# Editing a nanobody against a YlxR family protein

The surface this nanobody covers is a mostly helical face of a YlxR family protein from an Anaerolineae bacterium, with hydrophobic side chains lying among polar and charged ones. The structures are models, and each effect comes from comparing predicted interfaces, so nothing here is measured.

Target: MAKKKHIPQRTCIGCRTVKSKRDMIRIVRTPAQTLIIDSTGKANGRGVYVCTETQCLEKGLKKERLAQALKITPSDEVVAQLFRSVHDELSKA

Starting nanobody (114 residues): QVQLVESGGGLVQAGGSLRLSCAASGSTSGILFMGWYRQAPGKQRELVAAILGKELTYYADSVKGRFTLSRDNAKNTVYLQMNSLKPEDTAVYYCNVISRRNYWGQGTQVTVSS

Predicted structure:
Amino acid sequence: MAKKKHIPQRTCIGCRTVKSKRDMIRIVRTPAQTLIIDSTGKANGRGVYVCTETQCLEKGLKKERLAQALKITPSDEVVAQLFRSVHDELSKA
Amino acid sequence: QVQLVESGGGLVQAGGSLRLSCAASGSTSGILFMGWYRQAPGKQRELVAAILGKELTYYADSVKGRFTLSRDNAKNTVYLQMNSLKPEDTAVYYCNVISRRNYWGQGTQVTVSS
């Protein structure tokens, strides 16, 4: 069965596989050069997607992978805040 | 459902070491995060160290080089080896596991005397 046009697909930066974006979280580099989780899809900035599966998150949240995908050299503090934000997002029921 | 059993806390002199352990049981196949938070009196709970999956580890700046998180996958157990302890490490340490839900241990007291 063909997928409907209104469910866009994106490449996961963890596994490099194209999947439905509803199965992913969006990480956005804001104009202020911070990294946030964008649950609305409306945040301004460069965005990437990662599946909410262990292997995808493990690869996608590495400093080097984030730097390449988001065109940023994140500090340890920025990566730490992102790690905590992912933790918070995944703890929502 | 995930059940967490913490152990290893106690009283130790500054410069000493402790090893915390947290064993997870129950529905453990979907675990994403395992790790440790701590909370000192009058302060917010803070992430100390966490492992996502098998290899992605994170440490707070205040503990880097002194604390080591390791995981025994066969036992679904994480360990926090705490070396070169300082009085500011005094806190209740909480095991944390995220799978389908966010699970917390009951907390174990670590007290570092000067």

Numbering runs sequentially along each chain, with no antibody scheme. Each step makes one edit to the current lead, initially the starting nanobody.

## Step 1: isoleucine in place of Leu56

Leu56, in the binder's CDR2, rests against target Glu58 and Leu61. The isoleucine variant is predicted to be a stronger binder than the starting design, and it becomes the current lead.

Ile56 keeps both partners and also reaches target Phe83, so branching nearer the backbone seems to suit this hydrophobic patch. Elsewhere, binder Leu47 picks up target Arg84, while binder Tyr37 and Glu55 lose hydrogen bonds and Phe33 loses target Leu90.

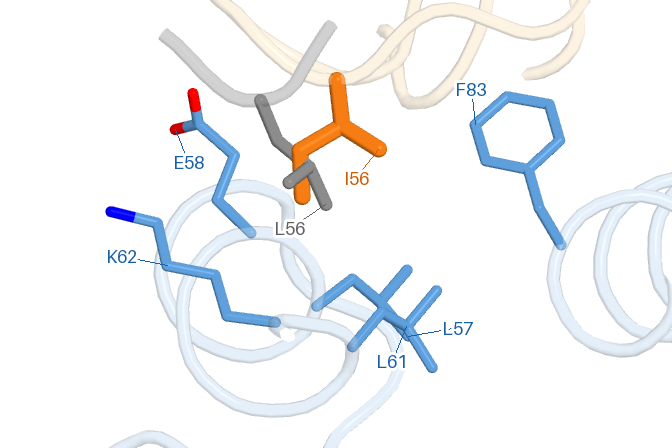
Isoleucine (orange) in place of Leu56 (gray), with target Leu57, Glu58, Leu61, Lys62 and Phe83 in blue. These views use one predicted model apiece and draw its polar contacts as dashes; the text counts only contacts that most of the models share.

## Step 2: isoleucine in place of Phe33

The binder's Phe33, in CDR1, lies against target Phe83, Val86 and His87. The isoleucine variant is predicted to show stronger binding than the current lead, and the edit is kept.

Ile33 retains Phe83 and His87 but gives up Val86, and a salt bridge appears between binder Lys64 and target Glu77. A smaller hydrophobic side chain may let the whole nanobody seat more comfortably.

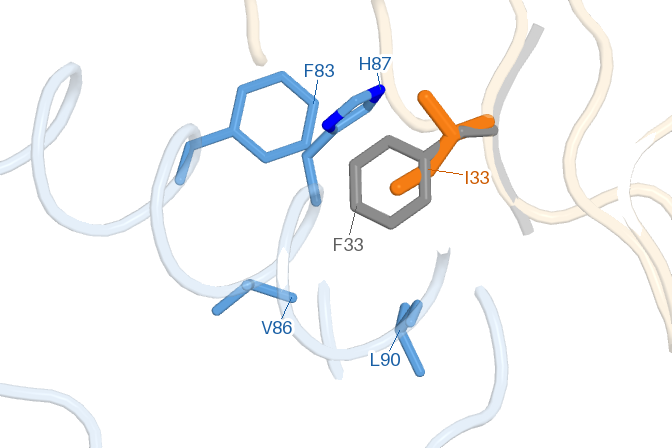
Isoleucine in place of Phe33, near target Phe83, Val86, His87 and Leu90.

## Step 3: tyrosine in place of Leu32

Next door in CDR1, Leu32 contacts target Glu53 and Thr54. With tyrosine, predicted binding deteriorates versus the current lead, so the edit is dropped.

Tyr32 touches the same residues, and the contacts alone don't explain the loss. Possibly the ring is awkward to accommodate beside this polar pair.

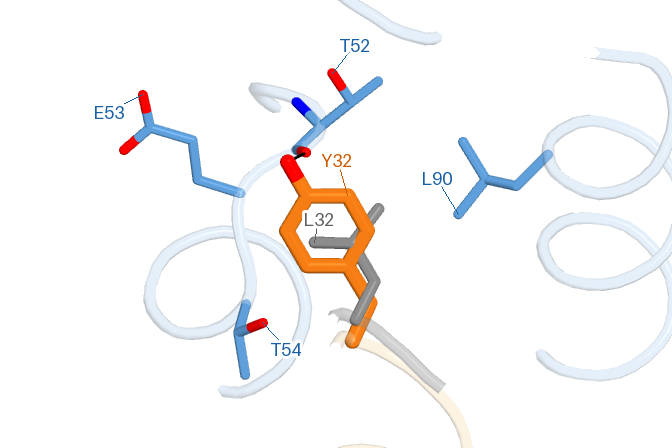
Tyrosine in place of Leu32, near target Thr52, Glu53, Thr54 and Leu90.

## Step 4: glycine in place of Leu32

This edit removes the same binder leucine's side chain from target Glu53 and Thr54. The glycine design is expected to outbind the current lead, and it takes over.

Gly32 only grazes Thr54, but its neighbors adjust. Binder Gly30 replaces Ile31 in making a backbone hydrogen bond to Thr54, and Ile33 moves from target His87 to Thr54. Binder Asn96 also hydrogen-bonds to His87. Together with the tyrosine result, this suggests that CDR1 benefits more from room or flexibility here than from bulk.

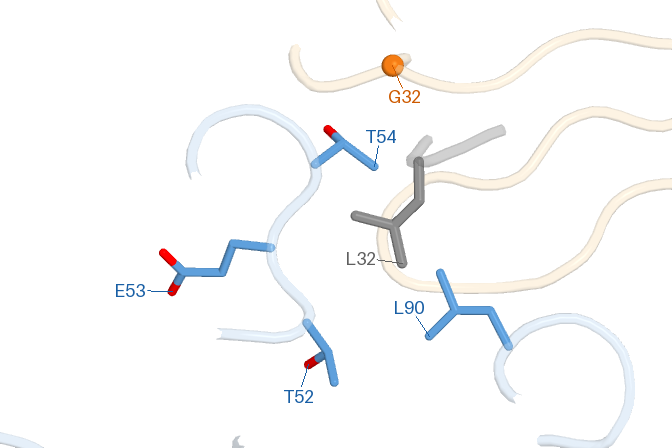
Glycine in place of Leu32, near target Thr52, Glu53, Thr54 and Leu90.

## Step 5: leucine in place of Ile98

Ile98, in the binder's CDR3, sits on target His87, Leu90 and Ser91. If you put leucine here, predicted binding stays put, and the current lead keeps isoleucine.

Leu98 holds His87 and Leu90 but not Ser91. Binder Asn102 stops packing against Ser91, and Tyr37 and Asn96 lose their hydrogen bonds to His87. The retained hydrophobic contact is apparently enough.

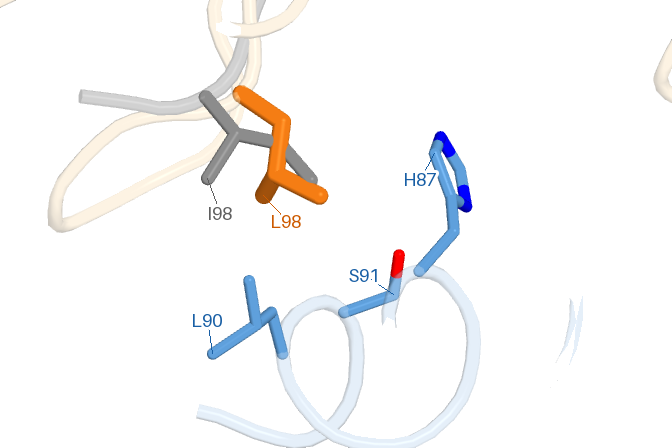
Leucine in place of Ile98, near target His87, Leu90 and Ser91.

## Step 6: isoleucine in place of Thr57

The binder's Thr57, in CDR2, only brushes target Ala80 and Phe83. Introduced into the current lead, isoleucine produces no net change in modelled binding and is not adopted.

Ile57 is just as peripheral, which probably leaves its extra hydrophobic surface unused. A new hydrogen bond from binder Tyr37 to target Ser91 brings no evident benefit.

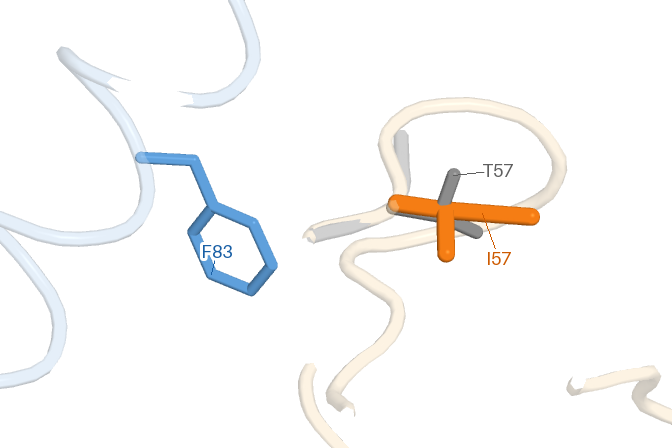
Isoleucine in place of Thr57, near target Phe83.

## Step 7: alanine in place of Lys54

Lys54, in the binder's CDR2, hydrogen-bonds to target Glu58 through its backbone. The alanine variant is no different from the current lead in predicted binding, so lysine stays.

Ala54 makes the same bond, which needs no particular side chain. The lysine's positive charge seems to contribute little.

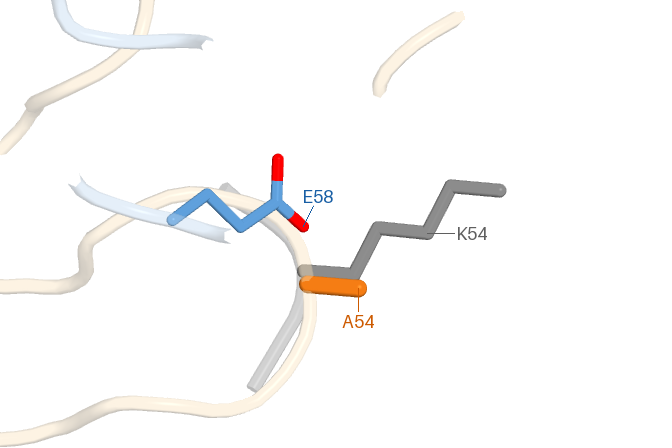
Alanine in place of Lys54, near target Glu58.

## Step 8: glutamate in place of Lys54

Here the charge is reversed at the binder position whose backbone bonds to target Glu58. This variant is expected to show binding on par with the current lead, which again stays unchanged.

Glu54 loses the hydrogen bond and hardly meets Glu58. With positive, neutral and negative residues all tolerated, neither the charge nor that bond looks essential.

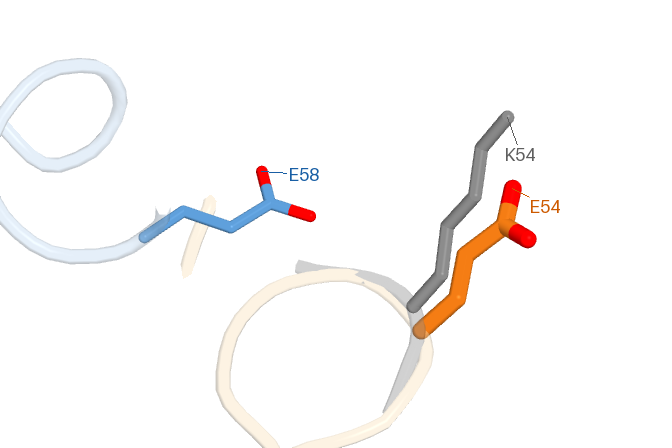
Glutamate in place of Lys54, near target Glu58.

## Step 9: isoleucine in place of Leu52

Leu52, in the binder's CDR2, nestles against target Leu57, Glu58 and Phe83. With isoleucine, computed binding holds steady, and the edit is not carried forward.

Ile52 reaches the same residues, so the two isomers probably fill the space about equally well. Binder Ile56 gains target Lys62, while Lys54 loses its backbone bond and Asn102 its packing against target Ser91.

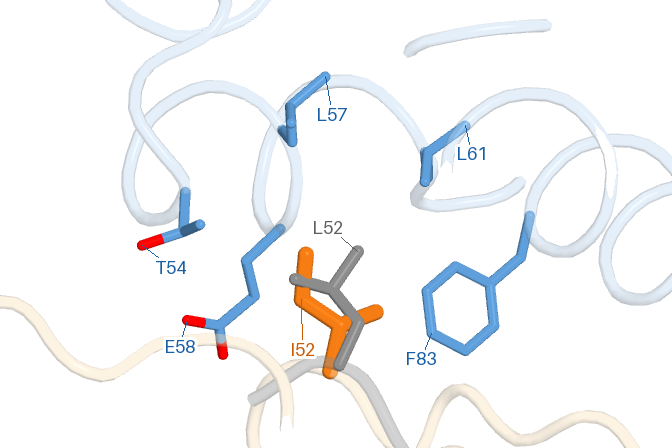
Isoleucine in place of Leu52, near target Thr54, Leu57, Glu58, Leu61 and Phe83.

## Step 10: alanine in place of Ile33

The binder's Ile33 now spans target Thr54 and Phe83. The alanine design is predicted to underperform the current lead and is set aside.

Ala33 loses Phe83 and only skims Thr54 and His87, and the backbone bond from binder Gly30 to Thr54 disappears. New contacts from binder Tyr37, Leu52 and Tyr58 don't compensate. Since isoleucine also beat phenylalanine, a medium-sized hydrophobic residue appears to fit best.

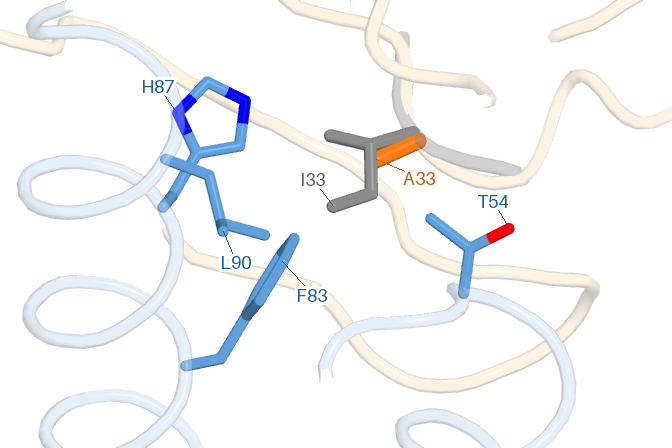
Alanine in place of Ile33, near target Thr54, Phe83, His87 and Leu90.

## Step 11: valine in place of Ile51

Ile51, in the binder's CDR2, has only a glancing contact with target Phe83. If you trim it to valine, expected binding stays about the same, and the current lead stands.

Val51 is equally marginal, so the missing carbon was probably doing little at the interface.

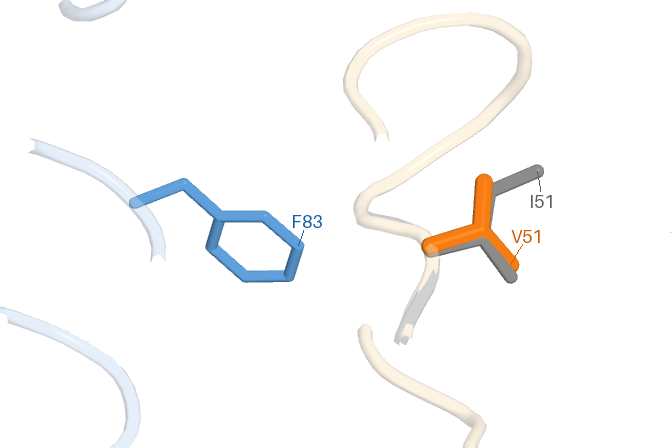
Valine in place of Ile51, near target Phe83.

## Step 12: tyrosine in place of Gly53

Gly53, also in the binder's CDR2, lightly touches target Glu58. Introducing tyrosine produces a loss in predicted binding, so glycine stays.

Tyr53 hydrogen-bonds to target Thr54 and lies against Thr54, Gln55 and Glu58. However, binder Leu47 loses target Arg84, and Lys54 loses its backbone bond. That bond was dispensable earlier, so a likelier cause is that the ring disturbs the seating of the loop, or that the backbone here prefers glycine.

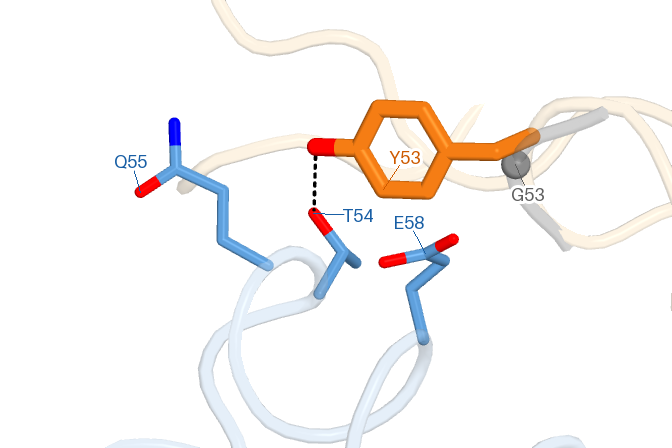
Tyrosine in place of Gly53, near target Thr54, Gln55 and Glu58.

## Step 13: valine in place of Leu52

This edit shortens the binder leucine that contacts target Leu57, Glu58 and Phe83. The valine variant is modelled as a weaker binder than the current lead and is discarded.

Val52 reaches only Phe83. Binder Ile33 shifts from target Thr54 to Leu57, and Gly30 loses its bond to Thr54. Because isoleucine was tolerated, side-chain reach seems to matter more here than branching.

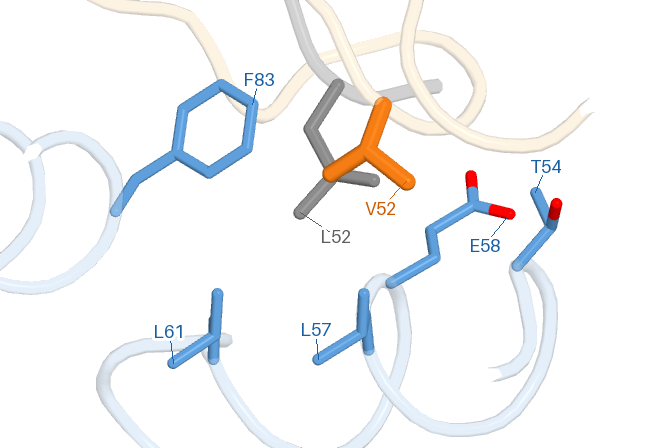
Valine in place of Leu52, near target Thr54, Leu57, Glu58, Leu61 and Phe83.

## Step 14: phenylalanine in place of Thr57

Binder Thr57 sits at the fringe of target Ala80 and Phe83. The phenylalanine variant is expected to show weaker binding than the current lead, so threonine remains.

Phe57 still makes little contact with either, and the bond from binder Gly30 to target Thr54 is lost. Isoleucine was harmless here, so the larger ring may perturb the binder indirectly, though its own contacts offer no explanation.

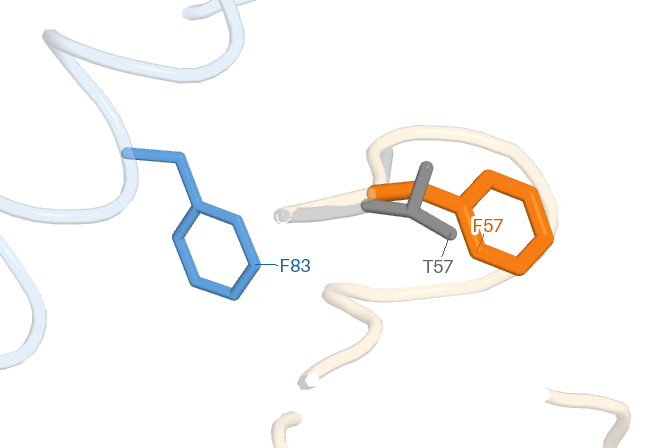
Phenylalanine in place of Thr57, near target Phe83.

## Step 15: histidine in place of Asn102

Asn102, in the binder's CDR3, hydrogen-bonds to the backbone of target Leu90 and Ser91 and leans on Ser91. With histidine, predicted binding holds level, and the edit is not kept.

His102 preserves the Leu90 bond and the packing against Ser91, but not the Ser91 bond. Binder Tyr37 and Asn96 also lose their bonds to target His87. Either polar side chain seems adequate at this helix end.

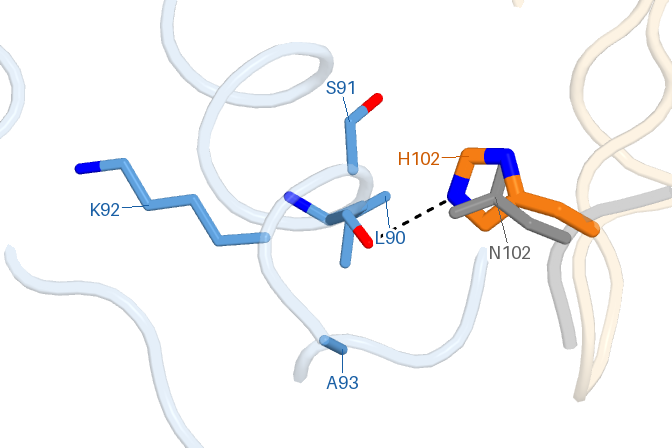
Histidine in place of Asn102, near target Leu90, Ser91, Lys92 and Ala93.

## Step 16: arginine in place of Asn96

Asn96, in the binder's CDR3, hydrogen-bonds to target His87. The arginine design is predicted to underperform the current lead by a wide margin and is rejected.

The nanobody shifts on the target, with Arg96 only grazing target Phe83, Val86, His87 and Leu90. Binder Ile33, Tyr37 and Leu47 lose interactions, while Lys54 and Ile56 gain some around target Glu58, Lys62 and Lys63. The His87 bond vanished at no cost in other steps, so the likely problem is fitting a long, charged side chain against this largely hydrophobic patch.

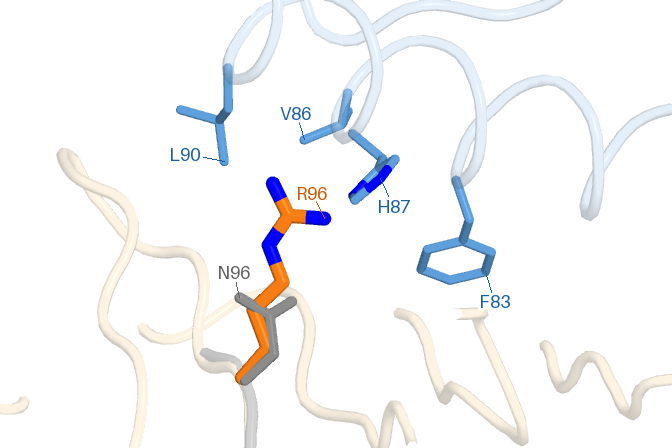
Arginine in place of Asn96, with the old binder laid onto the new pose, near target Phe83, Val86, His87 and Leu90.

## The final design

The best design is the one from step 4, with glycine in place of Leu32, isoleucine in place of Phe33 and isoleucine in place of Leu56. It is predicted to bind far better than the start, with a confidently modelled interface.

Final nanobody: QVQLVESGGGLVQAGGSLRLSCAASGSTSGIGIMGWYRQAPGKQRELVAAILGKEITYYADSVKGRFTLSRDNAKNTVYLQMNSLKPEDTAVYYCNVISRRNYWGQGTQVTVSS

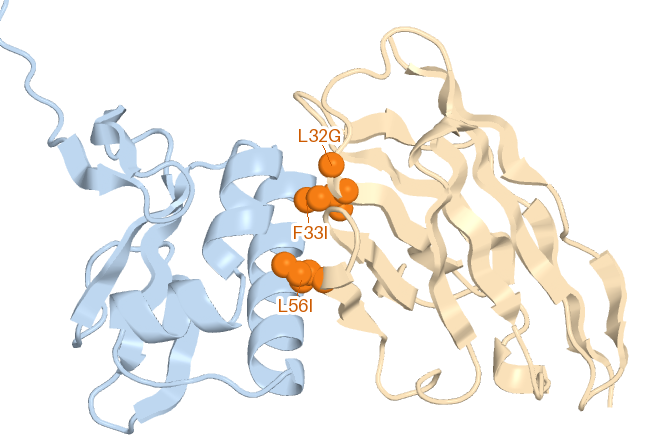
The final complex, with the target pale blue, the binder pale orange and the side chains that differ from the start as orange spheres.

## What this target wants from a binder

The predictions favor medium-sized aliphatic side chains around target Phe83, Leu57 and Leu61: isoleucine at binder positions 33 and 56, and leucine or isoleucine at 52. Binder Ala50 and Tyr58 also cover Phe83, though neither was varied. Glycine is favored at binder positions 32 and 53, and the backbone bond from Gly30 to target Thr54 looks worth preserving, since every variant that lost it fared worse.

Along target His87, Leu90 and Ser91, the models accept isoleucine or leucine at binder position 98 and asparagine or histidine at 102, and they favor compact asparagine at 96. Binder position 54 tolerates either charge or none.

The predictions disfavor aromatic rings at binder positions 32, 33, 53 and 57, shrinking 33 to alanine or 52 to valine, and above all arginine at 96.